# A nanobody against a Maricaulis Rap1a-domain protein

The target was a Rap1a immunity protein domain-containing protein from Maricaulis, possibly a single domain of it.

Target sequence: MPAPALLASLLFVQPVTAGFSEDPAQASIWLQQACRIQQVGYSGGVPVDHTEFCTCFDRNLREASTDDVYRVFALGSQGAVREQGLIEDWESARDTAAAEAGAMAPEVQASFTTILQSSLMACMNFSFQGE

Starting nanobody: QVQLAESGGGLVQPGGSLRLSCSASGGISSIISMGWYRQAPGKQRELVASILLFVGSITNYADSVKGRFTISRDNVEKRVYLEMNNLKPEDTAVYYCNALQLFRLYWGQGTQVTVSS

Modelled complex:
């Protein structure tokens, strides 16, 4: 009978959150690596060719964002690059970013487009174009 | 990568209405937001409206169009609409669809909207 059901219930209790690092320095590493991967896909070259653009973008994004918004972008970046990223479970990173973003005030969510667009535009002078 | 296809522009009298449509194809799973910008002759391109696709359907509007323009999305596809009501001559511009990925912007070819008697 279900004597193990009590133990099974305890085994089904997941940690409240399967945490990703909350250190902004780690978020910066995630963002810049994902940026370099994506830029190779857009413009060619190899990841190191995109270091200047991606460093500029990360700096601008970090300066324009609160820590929680910046974290959403960093975790979302791992979902964007999927298996190529640094987080092995990129699906959990993507879903965590979406959940954290959705819990923010509507005005904060509305600012995502402006923050991202201005950060990209500020760094256009550093763009690499390959063949 | 992402390709954008716009439609719905044209000539309309003041007070009239138009509906613009934009669809995104290609690598669309990573699009954060879509929106509309416009550029009148001799002016800089300016935001008209944007909608967040990543989470929810949070919208943003330029002050000059609030209450007159509505951006909306197809629930299934990366397609957005701009419903433009009570159009004024100052709304005359080329309207560009825009898609924003985390690390890149994409632009459509533009569609002309002309508001004239």
């Amino acid at each position: 009978m279900p004597a193990p059901a009590l133990l099974a219930s305890l085994l089904f209790v997941q940690p409240v959150t399967a945490g990703f690092s909350e250190d902004p320095a780690q978020a910066s590493i995630w963002l810049q690596q994902a940026c370099r991967i994506q830029q190779v896909g857009y413009s060619g070259g190899v990841p190191v060719d995109h270091t200047e653009f991606c460093t500029c973008f990360d700096r601008n994004l970090r300066e324009a964002s609160t820590d929680d918004v910046y974290r959403v972008f960093a975790l979302g970046s791992q979902g964007a690059v999927r298996e190529q990223g640094l987080i092995e479970d990129w699906e959990s990173a993507r879903d965590t970013a979406a959940a954290e973003a959705g819990a923010m005030a509507p005005e904060v969510q509305a600012s995502f487009t402006t923050i991202l667009q201005s950060s990209l535009m500020a760094c256009m002078n550093f763009s690499f174009q390959g063949e | 990568q992402v390709q954008l296809a716009e439609s719905g522009g044209g000539l309309v009298q003041p007070g009239g209405s138009l509906r613009l449509s934009c669809s995104a194809s290609g690598g669309i799973s990573s699009i954060i937001s879509m929106g509309w910008y416009r550029q009148a002759p001799g002016k800089q391109r300016e935001l008209v409206a944007s909608i967040l696709l990543f989470v929810g359907s949070i919208t943003n509007y330029a002050d000059s169009v609030k209450g007159r323009f509505t951006i909306s999305r197809d629930n299934v596809e990366k397609r957005v609409y701009l419903e433009m009501n009570n159009l004024k001559p100052e709304d005359t511009a080329v309207y560009y669809c825009n898609a924003l990925q985390l690390f890149r912007l994409y632009w459509g070819q533009g569609t002309q909207v002309t508001v004239s008697s």

The site was largely helical. The nanobody's CDR1 and CDR2 loops lay along target residues Ala97 to Leu116, while CDR3 reached from target Thr113 and Leu120 across to Leu31, Tyr42 and Ser77. Numbering is sequential along each chain and follows no antibody scheme.

All structures and binding effects here were model predictions, so experiments might show something different. Each step altered the best design so far, called the parent, and only changes that improved on it were carried forward.

## CDR3 and the CDR2 flank

The first step changed binder Phe103 to His. The phenyl ring had sat among target Leu31, Ala34, Cys35, Gln38, Phe57 and Ser77, and its backbone had hydrogen-bonded to Gln39. The variant underperformed badly in silico. Histidine made no lasting contact, and CDR2 lost touches on target Ala101 and Pro106. A smaller, more polar ring probably suited this partly hydrophobic pocket poorly.

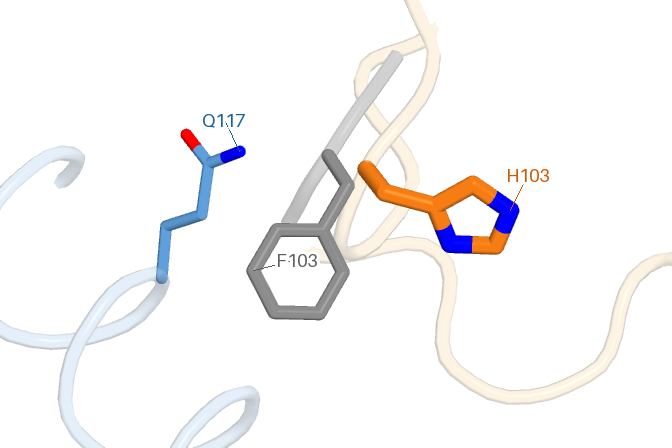
Binder Phe103 (gray) to His (orange) is shown with target Gln117 (blue), with the old binder laid onto the new pose. These views use one predicted model apiece and draw its polar contacts as dashes; the description keeps to bonds found in a majority of the models.

Binder Leu100, which rested against target Thr113 and Leu116, was next changed to Gln. This was predicted to be harmless but no improvement. Glutamine kept only the Leu116 contact, and binder Leu105 left target Met121, suggesting that neither lost contact was essential.

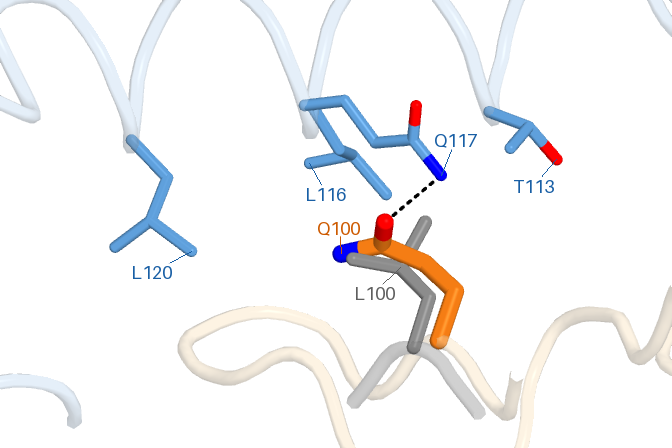
Binder Leu100 to Gln is shown with target Thr113, Leu116, Gln117 and Leu120.

In CDR2, Ile58 to Val shortened a side chain lying on target Pro106, Gln109 and Ala110. The variant outperformed the parent in silico and replaced it. Valine touched the same residues, while binder Phe54 lost target Ala97, so the contacts did not explain the gain.

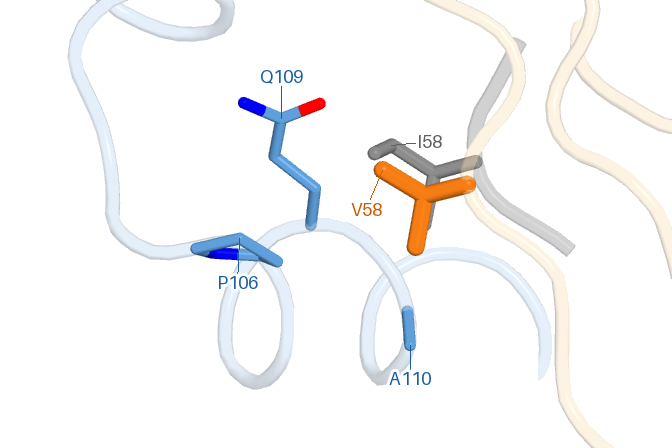
Binder Ile58 to Val appears beside target Pro106, Gln109 and Ala110.

## Around target Thr113

Binder Ser33 to Gly came together with Tyr106 to Arg. The serine had packed against and hydrogen-bonded to target Thr113, while the tyrosine had grazed target Tyr42. The pair was expected to hurt. Glycine only brushed Thr113, and arginine found no stable partner. Binder Ser50 picked up a hydrogen bond to Thr113, but contacts to target Leu116 and Ala101 were lost elsewhere. Removing the serine hydroxyl may have mattered, though neither change was tested alone.

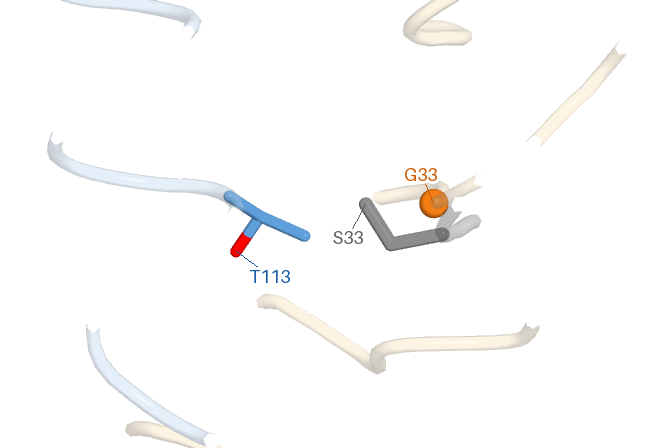
Binder Ser33 to Gly is shown with target Thr113.

The next step combined binder Ser33 to Asn, Leu52 to Ser, Phe54 to Glu and Leu105 to His. On the target, Ser33 had engaged Thr113; Leu52 had covered Gln109 and Phe112; Phe54 had met Ala98, Ala101 and Phe112; and Leu105 had lain on Gln117, Leu120 and Met121. The combination was predicted to be severely damaging. The nanobody could no longer be placed reliably, leaving no contacts to interpret and no single change to blame.

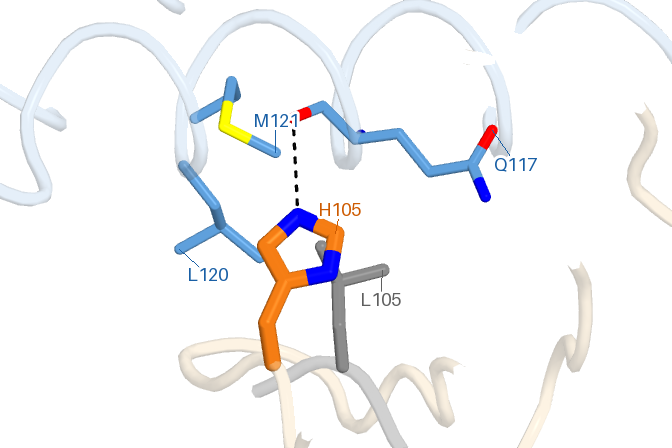
Binder Leu105 to His is drawn with target Gln117, Leu120 and Met121.

Binder Ser33 to Asn was then tried alone, again replacing the hydroxyl that bonded to target Thr113. It was predicted to be very harmful. Asparagine still bonded to and packed against Thr113, and binder Asn60 gained target Ala110. However, binder Ile32 lost target Leu116, and binder Val58 lost target Pro106. The longer side chain may have displaced its neighbors, so keeping a hydrogen bond need not mean keeping the fit.

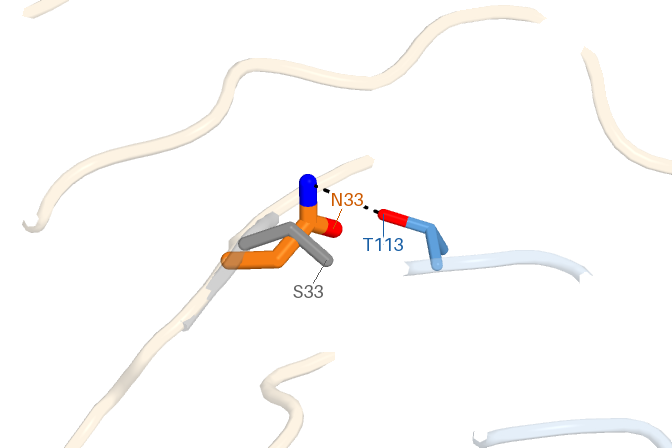
Binder Ser33 to Asn appears with target Thr113.

## The CDR3 pocket and the edges of the site

Binder Phe103 to Tyr added a hydroxyl to the ring lodged among target Leu31, Ala34, Phe57 and their neighbors. This variant underperformed in silico. Tyrosine retained most contacts but traded packing on Leu31 for a hydrogen bond to its backbone. That bond may not have repaid the cost of burying a polar group.

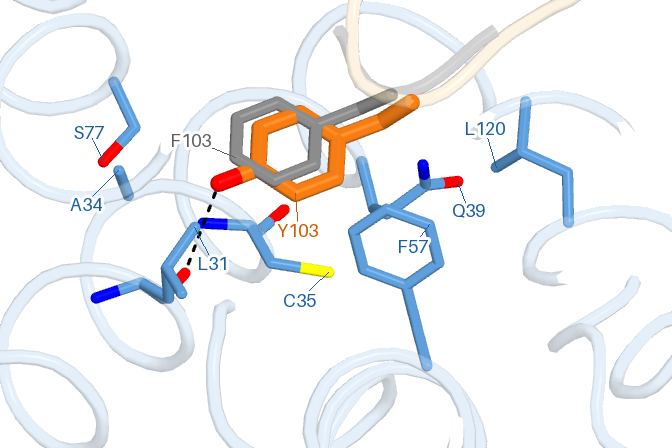
Binder Phe103 to Tyr is shown among target residues including Leu31, Ala34, Phe57 and Ser77.

Binder Leu105 to Ala trimmed the side chain lying on target Gln117, Leu120 and Met121. The change was predicted to be helpful and was kept. Alanine only skimmed Gln117 and Leu120. Binder Leu100 shifted from target Leu116 to Gln117, which lost its hydrogen bond from binder Tyr37, while binder Phe54 and Asn60 gained target Ala97 and Ala110, respectively. Less bulk perhaps let the nanobody settle more comfortably.

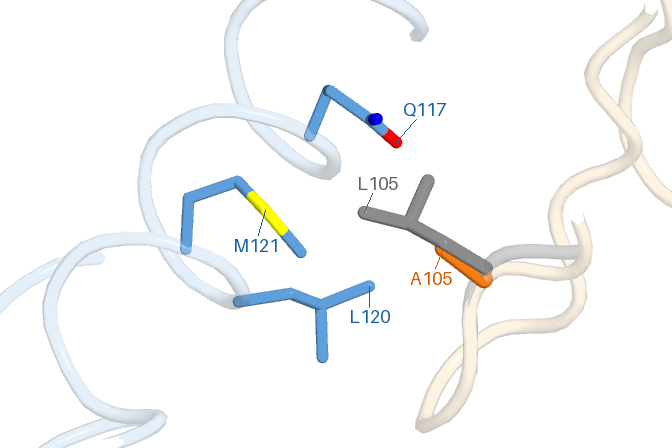
Binder Leu105 to Ala is drawn with target Gln117, Leu120 and Met121.

Binder Val55 to Gly was paired with Asn98 to Leu. The valine had rested on target Ala98, Ala101 and Gly102, and the asparagine had just reached target Gln117. Together the changes were expected to help, and both entered the parent. Glycine made no persistent contact, and leucine lightly touched target Thr113 and Gln117. Binder Leu47 gained target Thr114, binder Asn60 bonded to the backbone of target Ala110, and binder Phe54 exchanged target Ala97 and Ala98 for Phe112. Binder Leu100 lost target Gln117. Closer framework contact was a plausible reason, though the credit could not be divided.

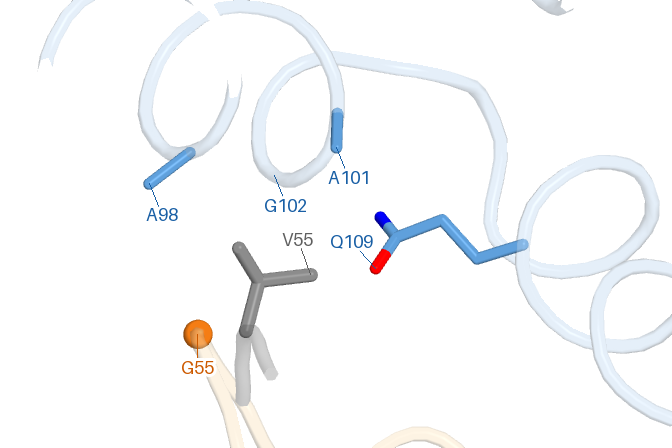
Binder Val55 to Gly appears with target Ala98, Ala101, Gly102 and Gln109.

## Target Tyr42 and the neighboring pocket

Binder Tyr106, in faint contact with target Tyr42, was changed to Met. The swap was predicted to be tolerated, and the parent stayed. Methionine held no regular contact, suggesting that the tyrosine had contributed little.

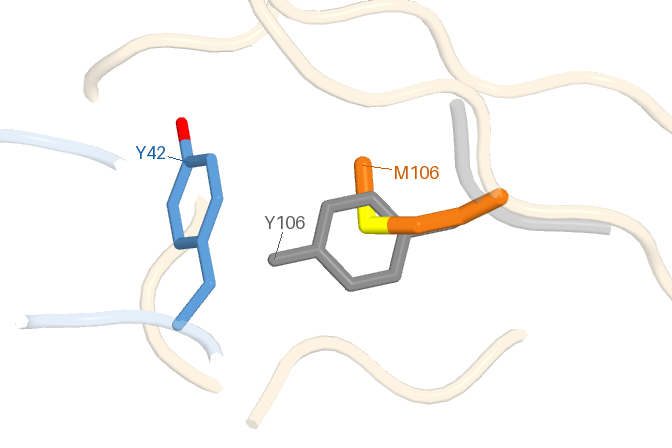
Binder Tyr106 to Met is shown with target Tyr42.

Binder Gln101 to Gly removed a side chain that hydrogen-bonded to target Tyr42. In silico, the variant roughly matched the parent. Glycine grazed target Leu120, and binder Leu100 regained target Gln117. The bond was probably either worth little or offset by that packing.

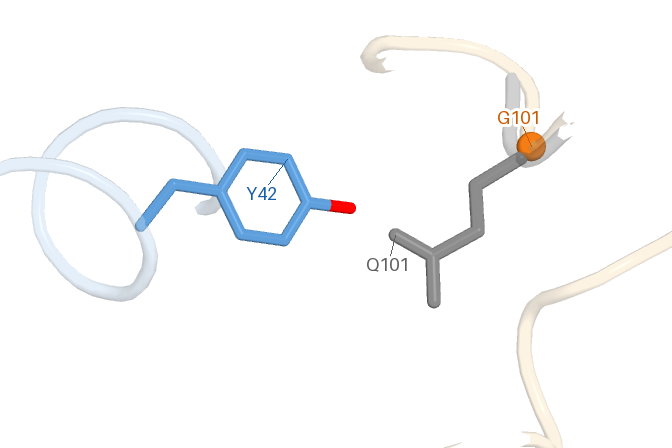
Binder Gln101 to Gly is drawn with target Tyr42.

Binder Phe103 to Trp enlarged the ring in the pocket lined by target Leu31, Cys35 and Phe57. This was predicted to be harmful. Tryptophan kept most contacts and reached target Ala80, but lost Leu31. Taken with histidine and tyrosine, it suggested a pocket that preferred a nonpolar ring of phenylalanine's size.

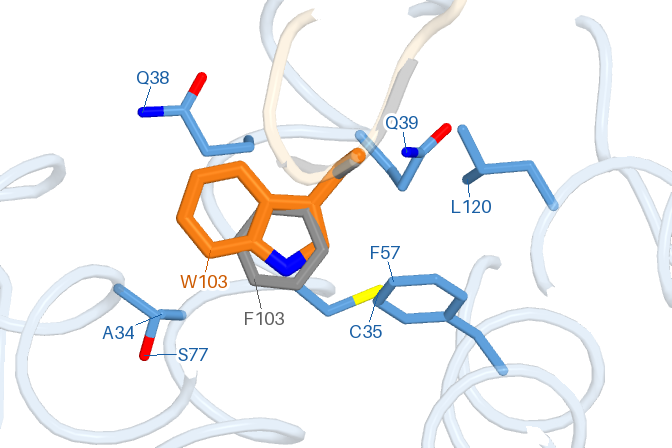
Binder Phe103 to Trp appears among target residues including Ala34, Gln38, Phe57 and Ser77.

Binder Phe54 to Ile accompanied Arg104 to Lys. The phenylalanine had touched target Ala101 and Phe112, and the arginine had leaned on target Tyr42. The pair was predicted to be neutral and was not kept. Lysine still met Tyr42, isoleucine had no consistent partner, and binder Val58 lost target Pro106. The ring at position 54 seemed dispensable, at least in this pairing.

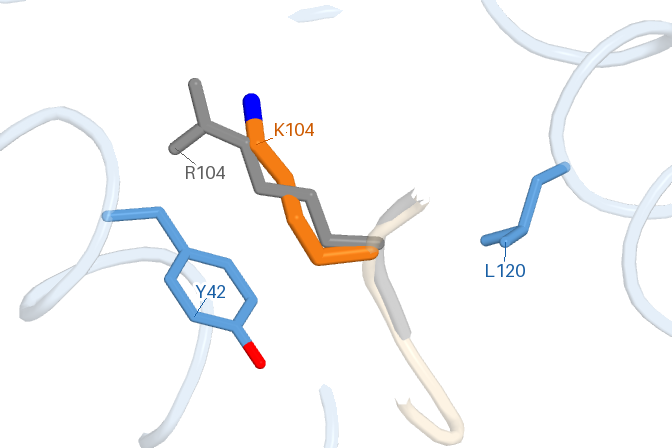
Binder Arg104 to Lys is shown with target Tyr42 and Leu120.

## The target helices bearing Ser77 and Phe112

One step joined binder Ser50 to Val, Leu100 to Arg, Leu102 to Tyr and Arg104 to Tyr. On the target, Ser50 had touched Thr113; Leu100, Thr113 and Leu116; Leu102, Phe73, Ser77 and Leu116; and Arg104, Tyr42. The set underperformed in silico. Binder Arg100 and Tyr104 added hydrogen bonds to target Gln117 and Tyr42, binder Tyr102 added target Gly76 and Ala80, and CDR2 gained contacts too. Yet binder Ser33, Tyr37 and Leu47 lost packing on target Thr113, Gln117 and Thr114. The added bulk may have lifted the nanobody from that helix.

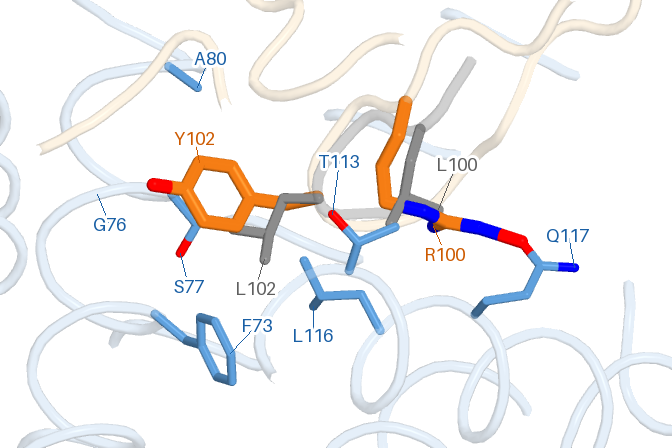
Binder Leu102 to Tyr and Leu100 to Arg are drawn with target residues including Phe73, Ser77, Thr113 and Gln117.

Another step joined binder Ile28 to Thr, Ser30 to Gly, Leu102 to Ile and Tyr106 to Trp. The two CDR1 residues had made no sustained contact, Leu102 had touched target Phe73, Ser77 and Leu116, and Tyr106 had brushed target Tyr42. This set was predicted to be advantageous and became the parent. Isoleucine settled on target Gly76 and Ser77, tryptophan packed against Tyr42, and the CDR1 pair remained unengaged. Better CDR3 packing was a possible cause, but no change was isolated.

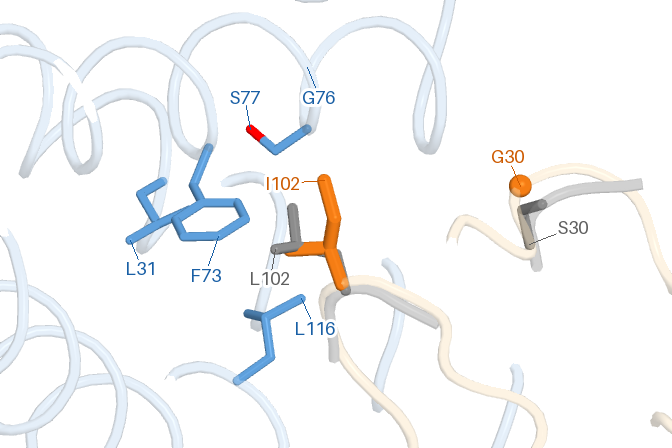
Binder Leu102 to Ile and Ser30 to Gly appear with target Leu31, Phe73, Gly76, Ser77 and Leu116.

Binder Leu52, which covered target Gln109 and Phe112, was then changed to Ser alone. This was expected to hurt greatly. Serine kept neither contact, and binder Asn60 lost both its packing and its hydrogen bond at target Ala110. Leucine probably supplied a hydrophobic contact that also held the adjacent framework in place.

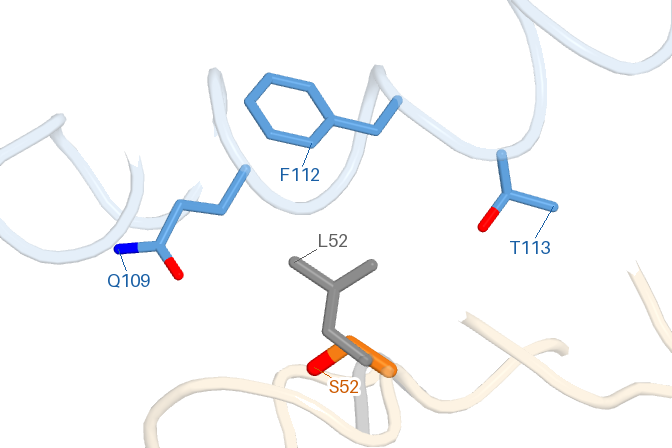
Binder Leu52 to Ser is shown with target Gln109, Phe112 and Thr113.

## The whole interface

The best design carried Ile28 to Thr, Ser30 to Gly, Val55 to Gly, Ile58 to Val, Asn98 to Leu, Leu102 to Ile, Leu105 to Ala and Tyr106 to Trp. It far outperformed the start in silico, with a confidently predicted interface.

Final nanobody: QVQLAESGGGLVQPGGSLRLSCSASGGTSGIISMGWYRQAPGKQRELVASILLFGGSVTNYADSVKGRFTISRDNVEKRVYLEMNNLKPEDTAVYYCLALQIFRAWWGQGTQVTVSS

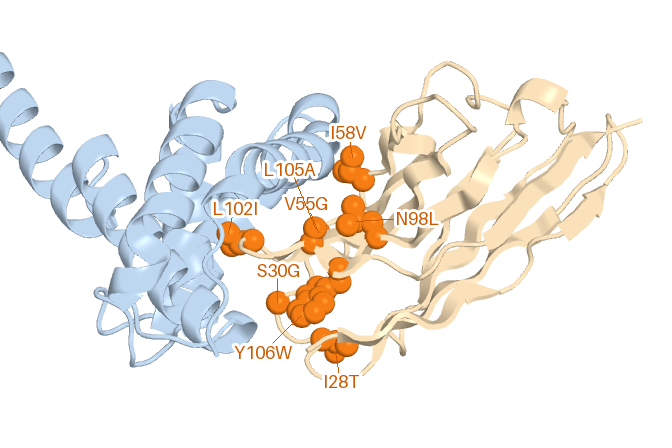
The final complex shows the target in pale blue and the binder in pale orange, with changed side chains as orange spheres.

The predictions favored three binder anchors: phenylalanine at 103 for the pocket around target Leu31 and Phe57, hydrophobic leucine at 52 against target Gln109 and Phe112, and a small, hydrogen-bonding serine at 33 facing target Thr113. Around these, they favored the smaller Val58 and Ala105 in the binder and, as parts of combined changes, Gly55, Leu98, Ile102 and Trp106. Binder positions 54, 100, 101 and 104 allowed some variation. The predictions argued against a more polar or larger ring at 103, serine at 52, asparagine at 33, and several bulkier residues at once where packing along the target's Thr113 helix would be lost.